Student: The target is a ribosomal protein eL8/eL30/eS12/Gadd45 domain-containing protein from Lactobacillales, a family best known for binding RNA. The binder is a nanobody, and both chains are numbered sequentially.
Target sequence: MSKYVKYLQLMGLAQRAGKLLSGTEGVMKALRSGQVRLVIAAEDLSESARRNLEAKCQQANVAFMQLATSEEISQALGKKRSVLALTDQGFAKSFLKSKGHTTMQ
Starting nanobody: QVQLVESGGGLVQAGGSLRLSCAASGSSQGFPIFGWYRQAPGKQREVVATSRSTGSTDYADSVKGRFTISRDNDKNTVDLQMNNLKPEDTADYYCRAEAIFDDLVRLYYWGQGTQVTVSS

Co-folded model of the target and the binder:
């Protein structure tokens, strides 16, 4: 049982609700158009891929989060993916859990 | 939402000093890693200095002995004291923070940047 199970379940829910985009190219396009509320990437991305994605998120003022392996994310989404974006603020808030982040403005 | 705001940039002559400051605002539980990065025109962004909550610090070779990073966990600030500045230090300087939540999740925060120009 993955230690990321609640996050992986939220990914599935967001995808079924039509509130999740996946795949690096699609996420980059959505970042440029201002549709994205949160980017999530696999923890096993290469360092260069992580840096590039992080830079694009910074340019767009979008939060960037890493959790789970590419394999775990792919199983949750039903297709081979390592990068995804949430387009709904409600789902984005659900992922941004911590004492500091549960009071996000 | 956490935001990072840099200050202290400006124009300075070679050999001079500047102190950059970065303040984290919003709700947070702290930041295990704070750091300063820079990007010169036409170059890739590079790490300048990092400060870990464990007390360890790391510096780029090009700034060792001239720059000092320090943090204040009560104020959630990280400062970069830059001494003996050189024209090659001219860049946009960015504050970056990395946090780990639920022991599992990494989040990355960036400031908007502050310009440092070092003239000959």
């Amino acid at each position: 049982m993955s230690k990321y199970v609640k996050y992986l379940q939220l990914m599935g829910l967001a995808q079924r609700a039509g509130k999740l985009l996946s795949g690096t190219e699609g996420v980059m396009k959505a970042l440029r158009s201002g549709q994205v509320r949160l980017v999530i990437a696999a923890e096993d991305l290469s360092e260069s891929a992580r840096r590039n994605l992080e830079a694009k998120c910074q340019q767009a003022n979008v939060a960037f989060m890493q959790l789970a392996t590419s394999e775990e994310i792919s199983q949750a989404l039903g297709k081979k993916r390592s990068v995804l974006a949430l387009t709904d603020q409600g789902f984005a808030k659900s992922f941004l859990k911590s004492k500091g982040h549960t009071t996000m403005q | 939402q956490v935001q990072l705001v840099e200050s202290g940039g400006g124009l300075v002559q070679a050999g001079g000093s500047l102190r950059l400051s970065c303040a984290a605002s919003g709700s947070s539980q702290g930041f295990p890693i704070f750091g300063w990065y820079r990007q010169a025109p036409g170059k890739q962004r590079e790490v300048v200095a990092t400060s870990r909550s464990t007390g360890s610090t790391d510096y780029a070779d090009s700034v060792k002995g001239r720059f000092t990073i320090s943090r204040d966990n009560d104020k959630n600030t990280v400062d970069l004291q830059m001494n003996n500045l050189k024209p090659e230090d001219t860049a946009d300087y960015y504050c970056r923070a990395e946090a780990i939540f639920d022991d599992l999740v990494r989040l990355y925060y960036w400031g908007q940047g502050t310009q440092v120009t070092v003239s000959s």
What does the site look like, and how do we know?

Tutor: It mixes greasy and charged surface. The target offers Y4, Y7, F64, M65, L67 and L96, with lysines K3, K6 and K99 close by and E54 and Q58 towards one edge. The nanobody reaches it mostly through CDR3, helped by framework residues such as R45 and W110. Nothing here is measured: the structures are computed, and each verdict on binding reflects how a structure prediction model scores that variant's interface. The starting nanobody is our first reference.

Student: Would ordering S27T/F101L/V105F give me a better binder than the reference?

Tutor: No, a worse binder is predicted, so the reference stays. In the reference, CDR1's S27 hydrogen-bonds to target T103, while CDR3's F101 packs on S98 and V105 sits against Y7, M65 and L67. With the changes, the model finds no pose it trusts. The larger ring at 105 may fit poorly among those side chains, but the three changes can't be separated.

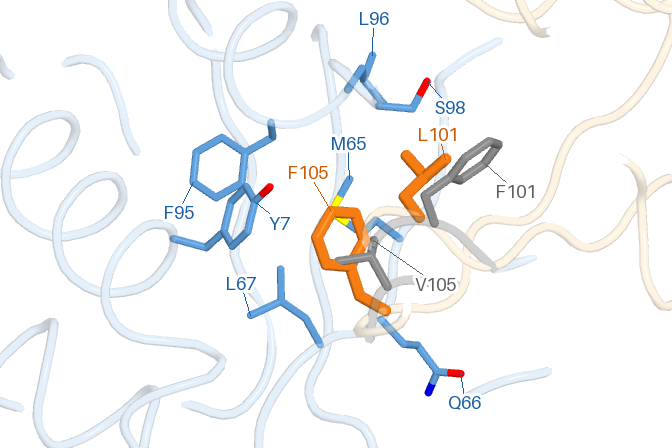
Close-up of V105F and F101L near target Y7, M65, L67 and S98, with the old side chains gray, the new ones orange and the target's residues blue. Here and below, any dashes link polar atoms that lie close in one sampled model; the text goes by what most predictions agree on, which may be fewer bonds.

Student: Tell me whether F101I affects how the nanobody binds the target.

Tutor: It seems to: predicted binding improves, and this design becomes the reference. F101 in CDR3 lies against target S98, whereas I101 packs on L96. This is a single change, so the gain belongs to it. A likely reason is that a greasy aliphatic side chain is better matched to leucine than a phenyl ring is to serine.

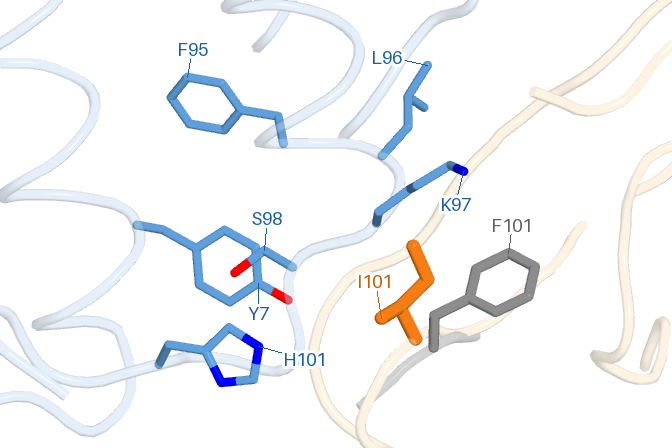
Close-up of F101I beside target L96 and S98.

Student: Is L104G/L107V/Y108I, all in CDR3, likely to strengthen binding?

Tutor: Yes, likely, according to the model, and the reference moves on to this design. L104's packing on target K3 and Y4 disappears with glycine. V107 keeps L107's contacts with M65 and L96. I108 gives up Y108's contacts with Q66, including a hydrogen bond, but still packs on E54 and F64 and keeps the backbone pairing with F64. On balance contacts are lost, so they don't explain the gain, and no one change can claim it.

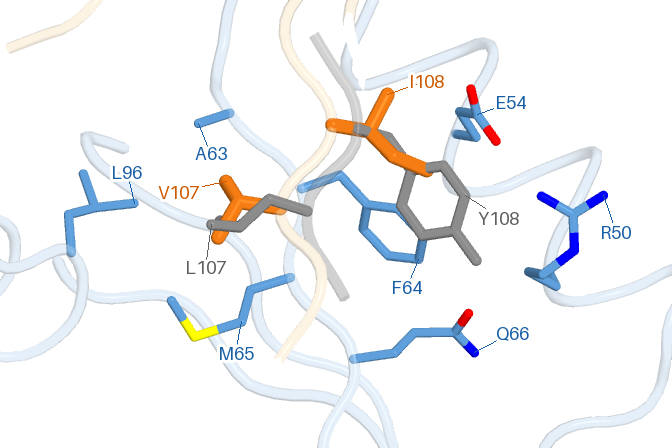
Close-up of Y108I and L107V near target E54, F64, M65, Q66 and L96.

Student: Will S28R/D102W/I108Y let the nanobody engage the target more strongly?

Tutor: No, less strongly, by prediction; the reference is unchanged. D102 in CDR3 forms a salt bridge with target K6, and its backbone hydrogen-bonds to Y7. W102 packs on Y4 and K99 instead. Y108 regains Q66, and R28 in CDR1 touches nothing steadily, as S28 did before it. Losing a negative charge beside lysines may be what hurts, though the changes came together.

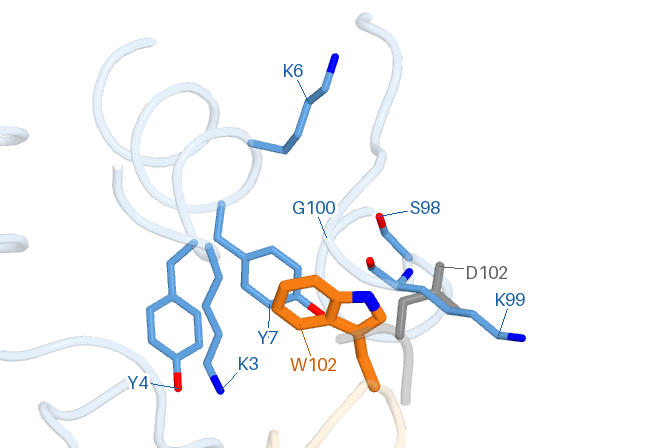
Close-up of D102W near target Y4, K6, Y7 and K99.

Student: Would swapping the reference for the D103Y/R106F/V107Y variant improve our hit against the target?

Tutor: No, a large setback is predicted, and the reference holds. In CDR3, D103 has a salt bridge with target K6 and packs on Y7, R106 pairs backbone to backbone with Q66, and V107 packs on M65 and L96. The variant has no reliable pose. Three bulky aromatics may simply be too much to fit, but which one matters is unknown.

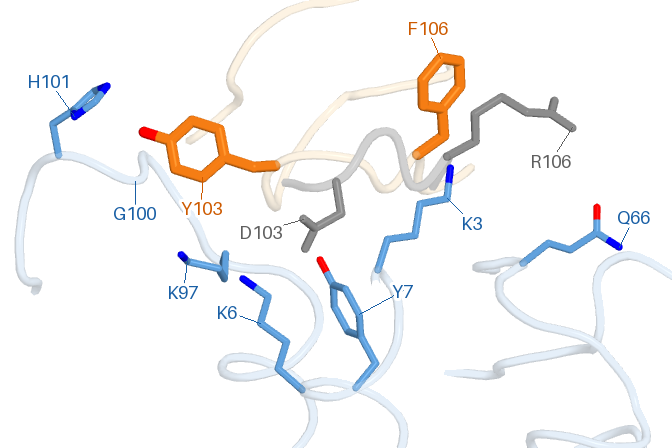
Close-up of D103Y and R106F near target K6, Y7 and Q66, with the variant laid onto the earlier design's pose.

Student: For my report I need a short answer, if you would be so kind: what is the expected effect of S28I/I101S/I108L on binding?

Tutor: Expected to diminish binding, and by a lot; the reference stays. The nanobody shifts on the target. I101 packs on L96, but S101 only grazes Y7, K99 and H101. L108 keeps I108's contacts, and I28 has none. D102 loses both its links, to K6 and Y7, and W110 loses its hydrogen bond to E54. Small, polar serine probably can't replace isoleucine against leucine, though it didn't change alone.

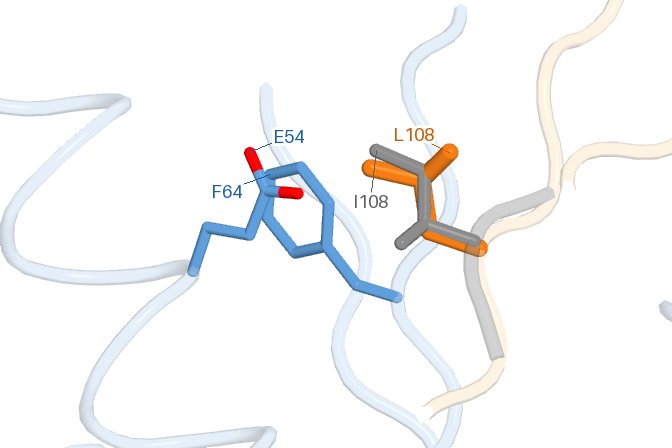
Close-up of I108L near target E54 and F64.

Student: Would ordering D102E give me a better binder than the reference?

Tutor: No, an equivalent binder is predicted, so the reference is kept. E102 retains D102's salt bridge with target K6 and the backbone hydrogen bond to Y7. The two side chains carry the same charge, which probably explains the tie.

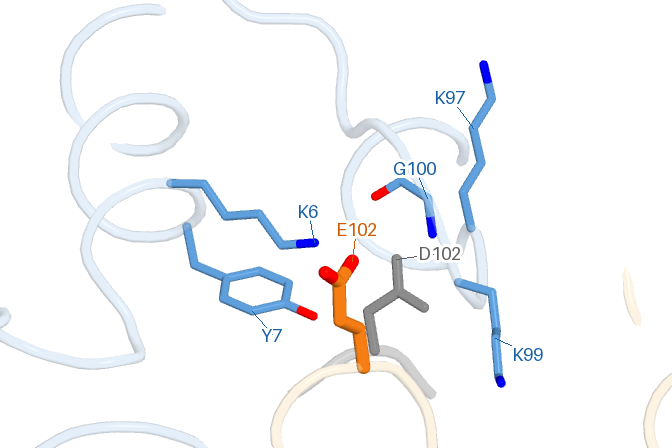
Close-up of D102E near target K6 and Y7.

Student: Tell me whether V107I affects how the nanobody binds the target.

Tutor: It seems to: predicted binding weakens, and the reference stays. I107 still packs on target M65 and L96, just as V107 does. The losses are at its CDR3 neighbours: I101 comes off L96, and D102 drops its salt bridge with K6, keeping only a hydrogen bond to Y7. The slightly larger side chain may be enough to disturb them.

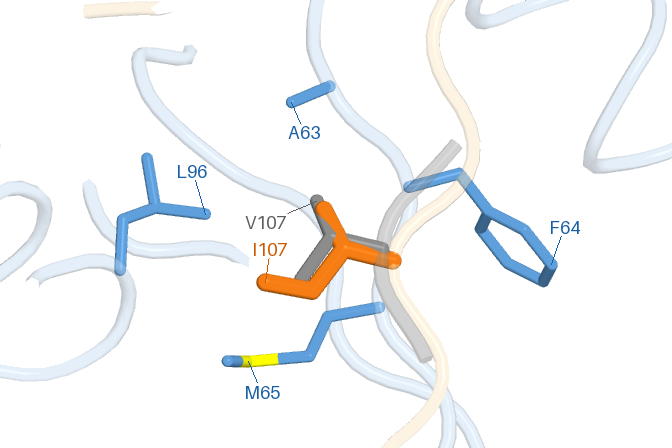
Close-up of V107I near target M65 and L96.

Student: Is S28T/R106K/I108V likely to strengthen binding?

Tutor: Yes, likely, the model says, and this design becomes the reference. V108 keeps I108's packing on target E54 and F64 and its backbone pairing with F64. K106 loses R106's backbone pairing with Q66 and only skims F64, M65 and Q66. T28, like S28, has no steady contact. The contacts don't account for the gain, which the three changes share.

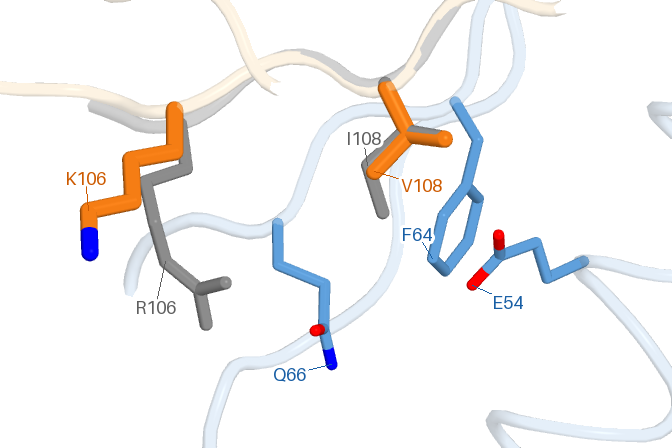
Close-up of I108V and R106K near target E54, F64 and Q66.

Student: Will I101T/V107I/V108D let the nanobody engage the target more strongly?

Tutor: No, far less strongly, by prediction; the reference holds. T101 trades I101's packing on target L96 for faint touches on Y7, F95 and K97. I107 matches V107's contacts. D108 keeps the backbone pairing with F64 but puts a negative charge near E54, also negative, and that repulsion is a plausible part of the loss. The nanobody's R96 also loses its salt bridge with E54.

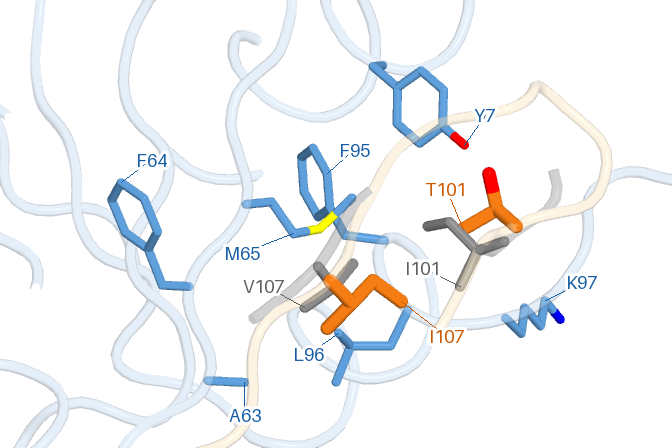
Close-up of I101T and V107I near target Y7, M65, F95 and L96.

Student: Would swapping the reference for the Q29V/R96S/D103P variant improve our hit against the target?

Tutor: Yes, an improvement is predicted, and this design is the new reference. R96 in CDR3 has a salt bridge with target E54 but also sits near R50, a like charge; S96 touches neither. P103 gives up D103's salt bridge with K6 and its packing on Y7 for light contact with K3 and Y4. V29 in CDR1, like Q29, makes no steady contact. Meanwhile R45 takes up a salt bridge with E54, and Y94 packs on Q58. Relief from the R50 repulsion may help, but the changes aren't separated.

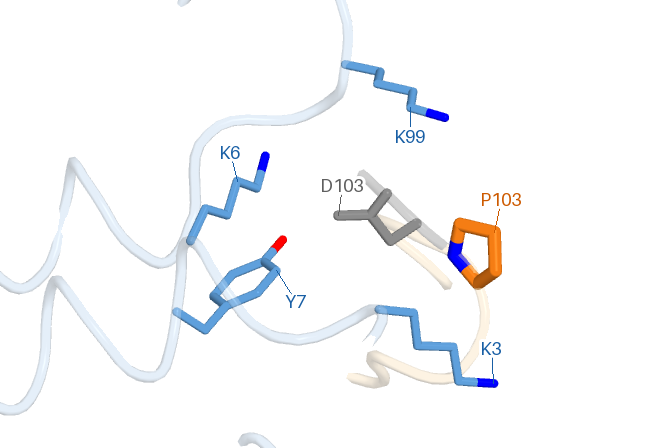
Close-up of D103P near target K3, K6 and Y7.

Student: For my report I need another short answer: what is the expected effect of T28A/D102E/P103V on binding?

Tutor: Expected to diminish binding; the reference stays. A28 swaps T28's light touches on target T102 and T103 for a backbone hydrogen bond to T103. E102 keeps its links to Y7 but loses D102's salt bridge with K6, and V103 grazes only K3. R45 also loses its salt bridge with E54. Fewer charge pairs may explain the drop. D102E alone was neutral in an earlier reference, so its effect may depend on its surroundings.

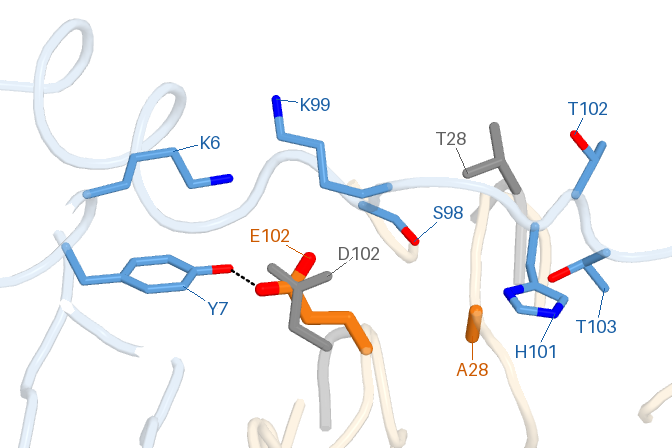
Close-up of D102E and T28A near target K6, Y7, K99 and T103.

Student: Would ordering I101L/D102W/V105R give me a better binder than the reference?

Tutor: No, a much worse binder is predicted, and the reference is unchanged. It has I101 on target L96, D102 bonded to K6 and Y7, and V105 packed among Y4, Y7, M65 and L67. The variant yields no dependable pose. A charged arginine is probably a poor substitute for valine in such greasy company, but the other two changes may contribute.

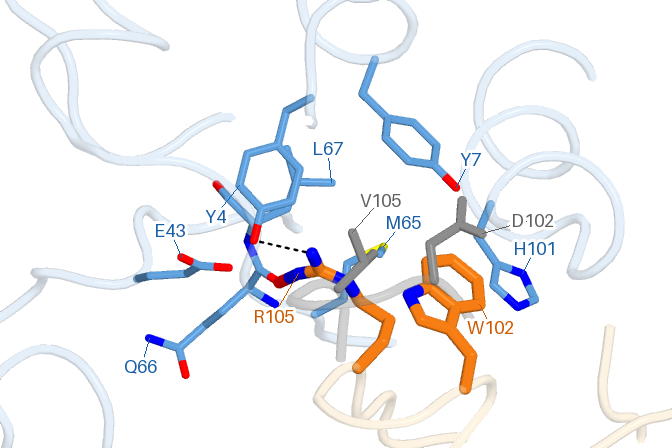
Close-up of V105R and D102W near target Y4, Y7, M65 and L67.

Student: Tell me whether I101V/P103V/V107Y affects how the nanobody binds the target.

Tutor: It seems to: predicted binding weakens greatly, so the reference stays. I101 and V107 both pack on target L96, V107 also on M65, and P103 skims K3 and Y4. Again the model settles on no credible pose. Tyrosine may be too large at 107, though once more it came with other changes.

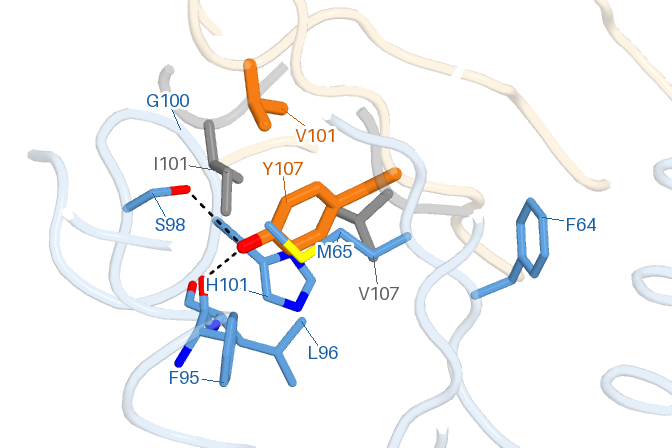
Close-up of V107Y and I101V near target M65, F95 and L96.

Student: Is T28L/V108Y/Y109V likely to strengthen binding?

Tutor: No, it probably weakens it, and severely; the reference holds. Y108 adds packing on target E54 and F64 to the backbone pairing that V108 already has with F64. V109, however, only grazes A63, where Y109 packs, and L28 merely brushes H101. R45 loses its salt bridge with E54, and D102 its packing on Y7. Valine's smaller surface at 109 may contribute.

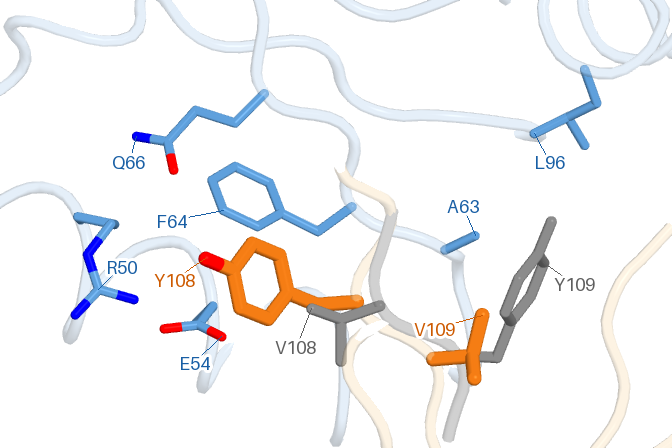
Close-up of V108Y and Y109V near target E54, A63 and F64.

Student: Will P103W let the nanobody engage the target more strongly?

Tutor: No, far less strongly, by prediction, and the reference stays. W103 packs on target K3, more contact than P103 makes, yet the neighbouring D102 loses its hydrogen bond to Y7 and its packing there. This change stands alone, so the loss is its own. The bulky ring probably disturbs D102.

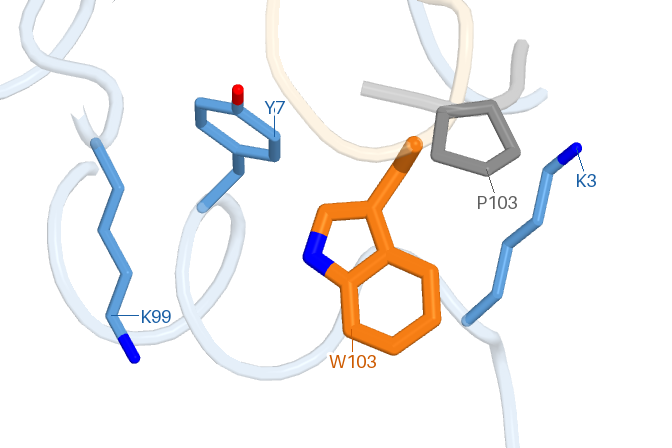
Close-up of P103W near target K3 and Y7.

Student: Would swapping the reference for the V105I/V108Q/Y109H variant improve our hit against the target?

Tutor: No, a large setback is predicted; the reference is kept. I105 still packs on target Y4 and Y7 but loses V105's contacts with M65 and L67. Q108 keeps the backbone pairing with F64 and packs on it, while H109 only skims A63. K106 loses its backbone pairing with Q66. The lost greasy contact at 105 may matter, but the changes can't be untangled.

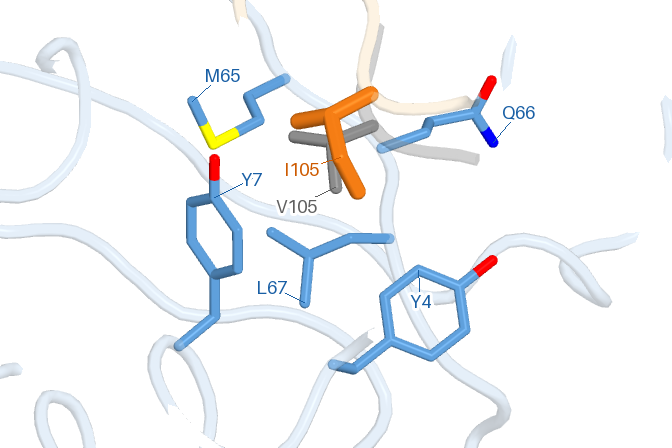
Close-up of V105I near target Y4, Y7, M65 and L67.

Student: And for the report, what is the expected effect of K106E on binding?

Tutor: Expected to diminish binding, so the reference stands. E106 keeps K106's backbone pairing with target Q66, and G104 even gains a backbone hydrogen bond to Y4. The contacts don't explain the loss. Reversing the side chain's charge may be responsible.

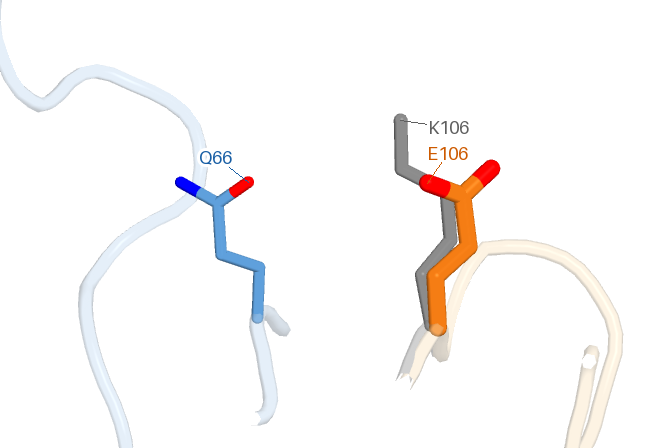
Close-up of K106E near target Q66.

Student: So which design comes out on top?

Tutor: The one that brought in Q29V/R96S/D103P, on top of the earlier gains. It is predicted to bind far better than the starting nanobody, with a confident computed interface.
Final nanobody: QVQLVESGGGLVQAGGSLRLSCAASGSTVGFPIFGWYRQAPGKQREVVATSRSTGSTDYADSVKGRFTISRDNDKNTVDLQMNNLKPEDTADYYCSAEAIIDPGVKVVYWGQGTQVTVSS

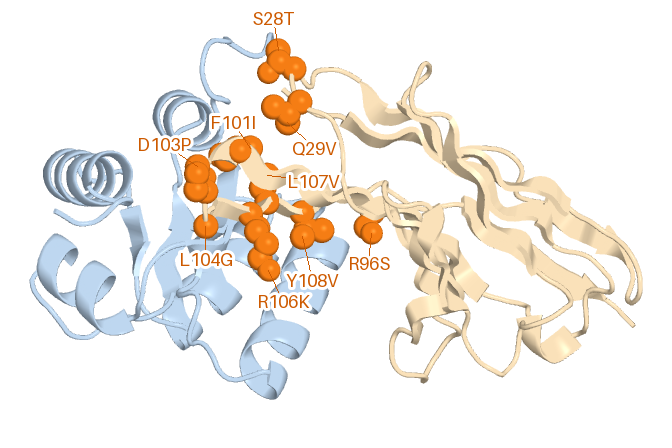
The whole final complex, with the target pale blue, the nanobody pale orange and the side chains that differ from the start as orange spheres.

Student: What does this target want from a binder?

Tutor: The predictions favor a compact, greasy CDR3 with an acid placed by the lysines. At 101, isoleucine on target L96 is the best supported choice; polar serine and threonine appear only in much weaker designs, while leucine and valine were never tested alone. At 102, an acid suits K6 and Y7, and both designs with tryptophan there lose. Valine serves well at 105, among Y4, Y7, M65 and L67, and at 107, on M65 and L96. Even isoleucine alone at 107 costs binding.

At 108, the backbone pairing with F64 survives every replacement whose pose is trusted, so the side chain must matter in other ways: small and aliphatic looks good, and an acid near E54 looks risky. Tyrosine at 109 covers A63, and neither valine nor histidine packs there as well. In the framework, R45 pairs with E54, while Y94 and W110 pack on Q58.

Avoid tryptophan at 103 and glutamate at 106, each predicted to hurt by itself. Be wary of large aromatics at 107 and of arginine at 105, though those came only in combinations. All of this is advice from a model, and whether any of these designs really binds is still unknown.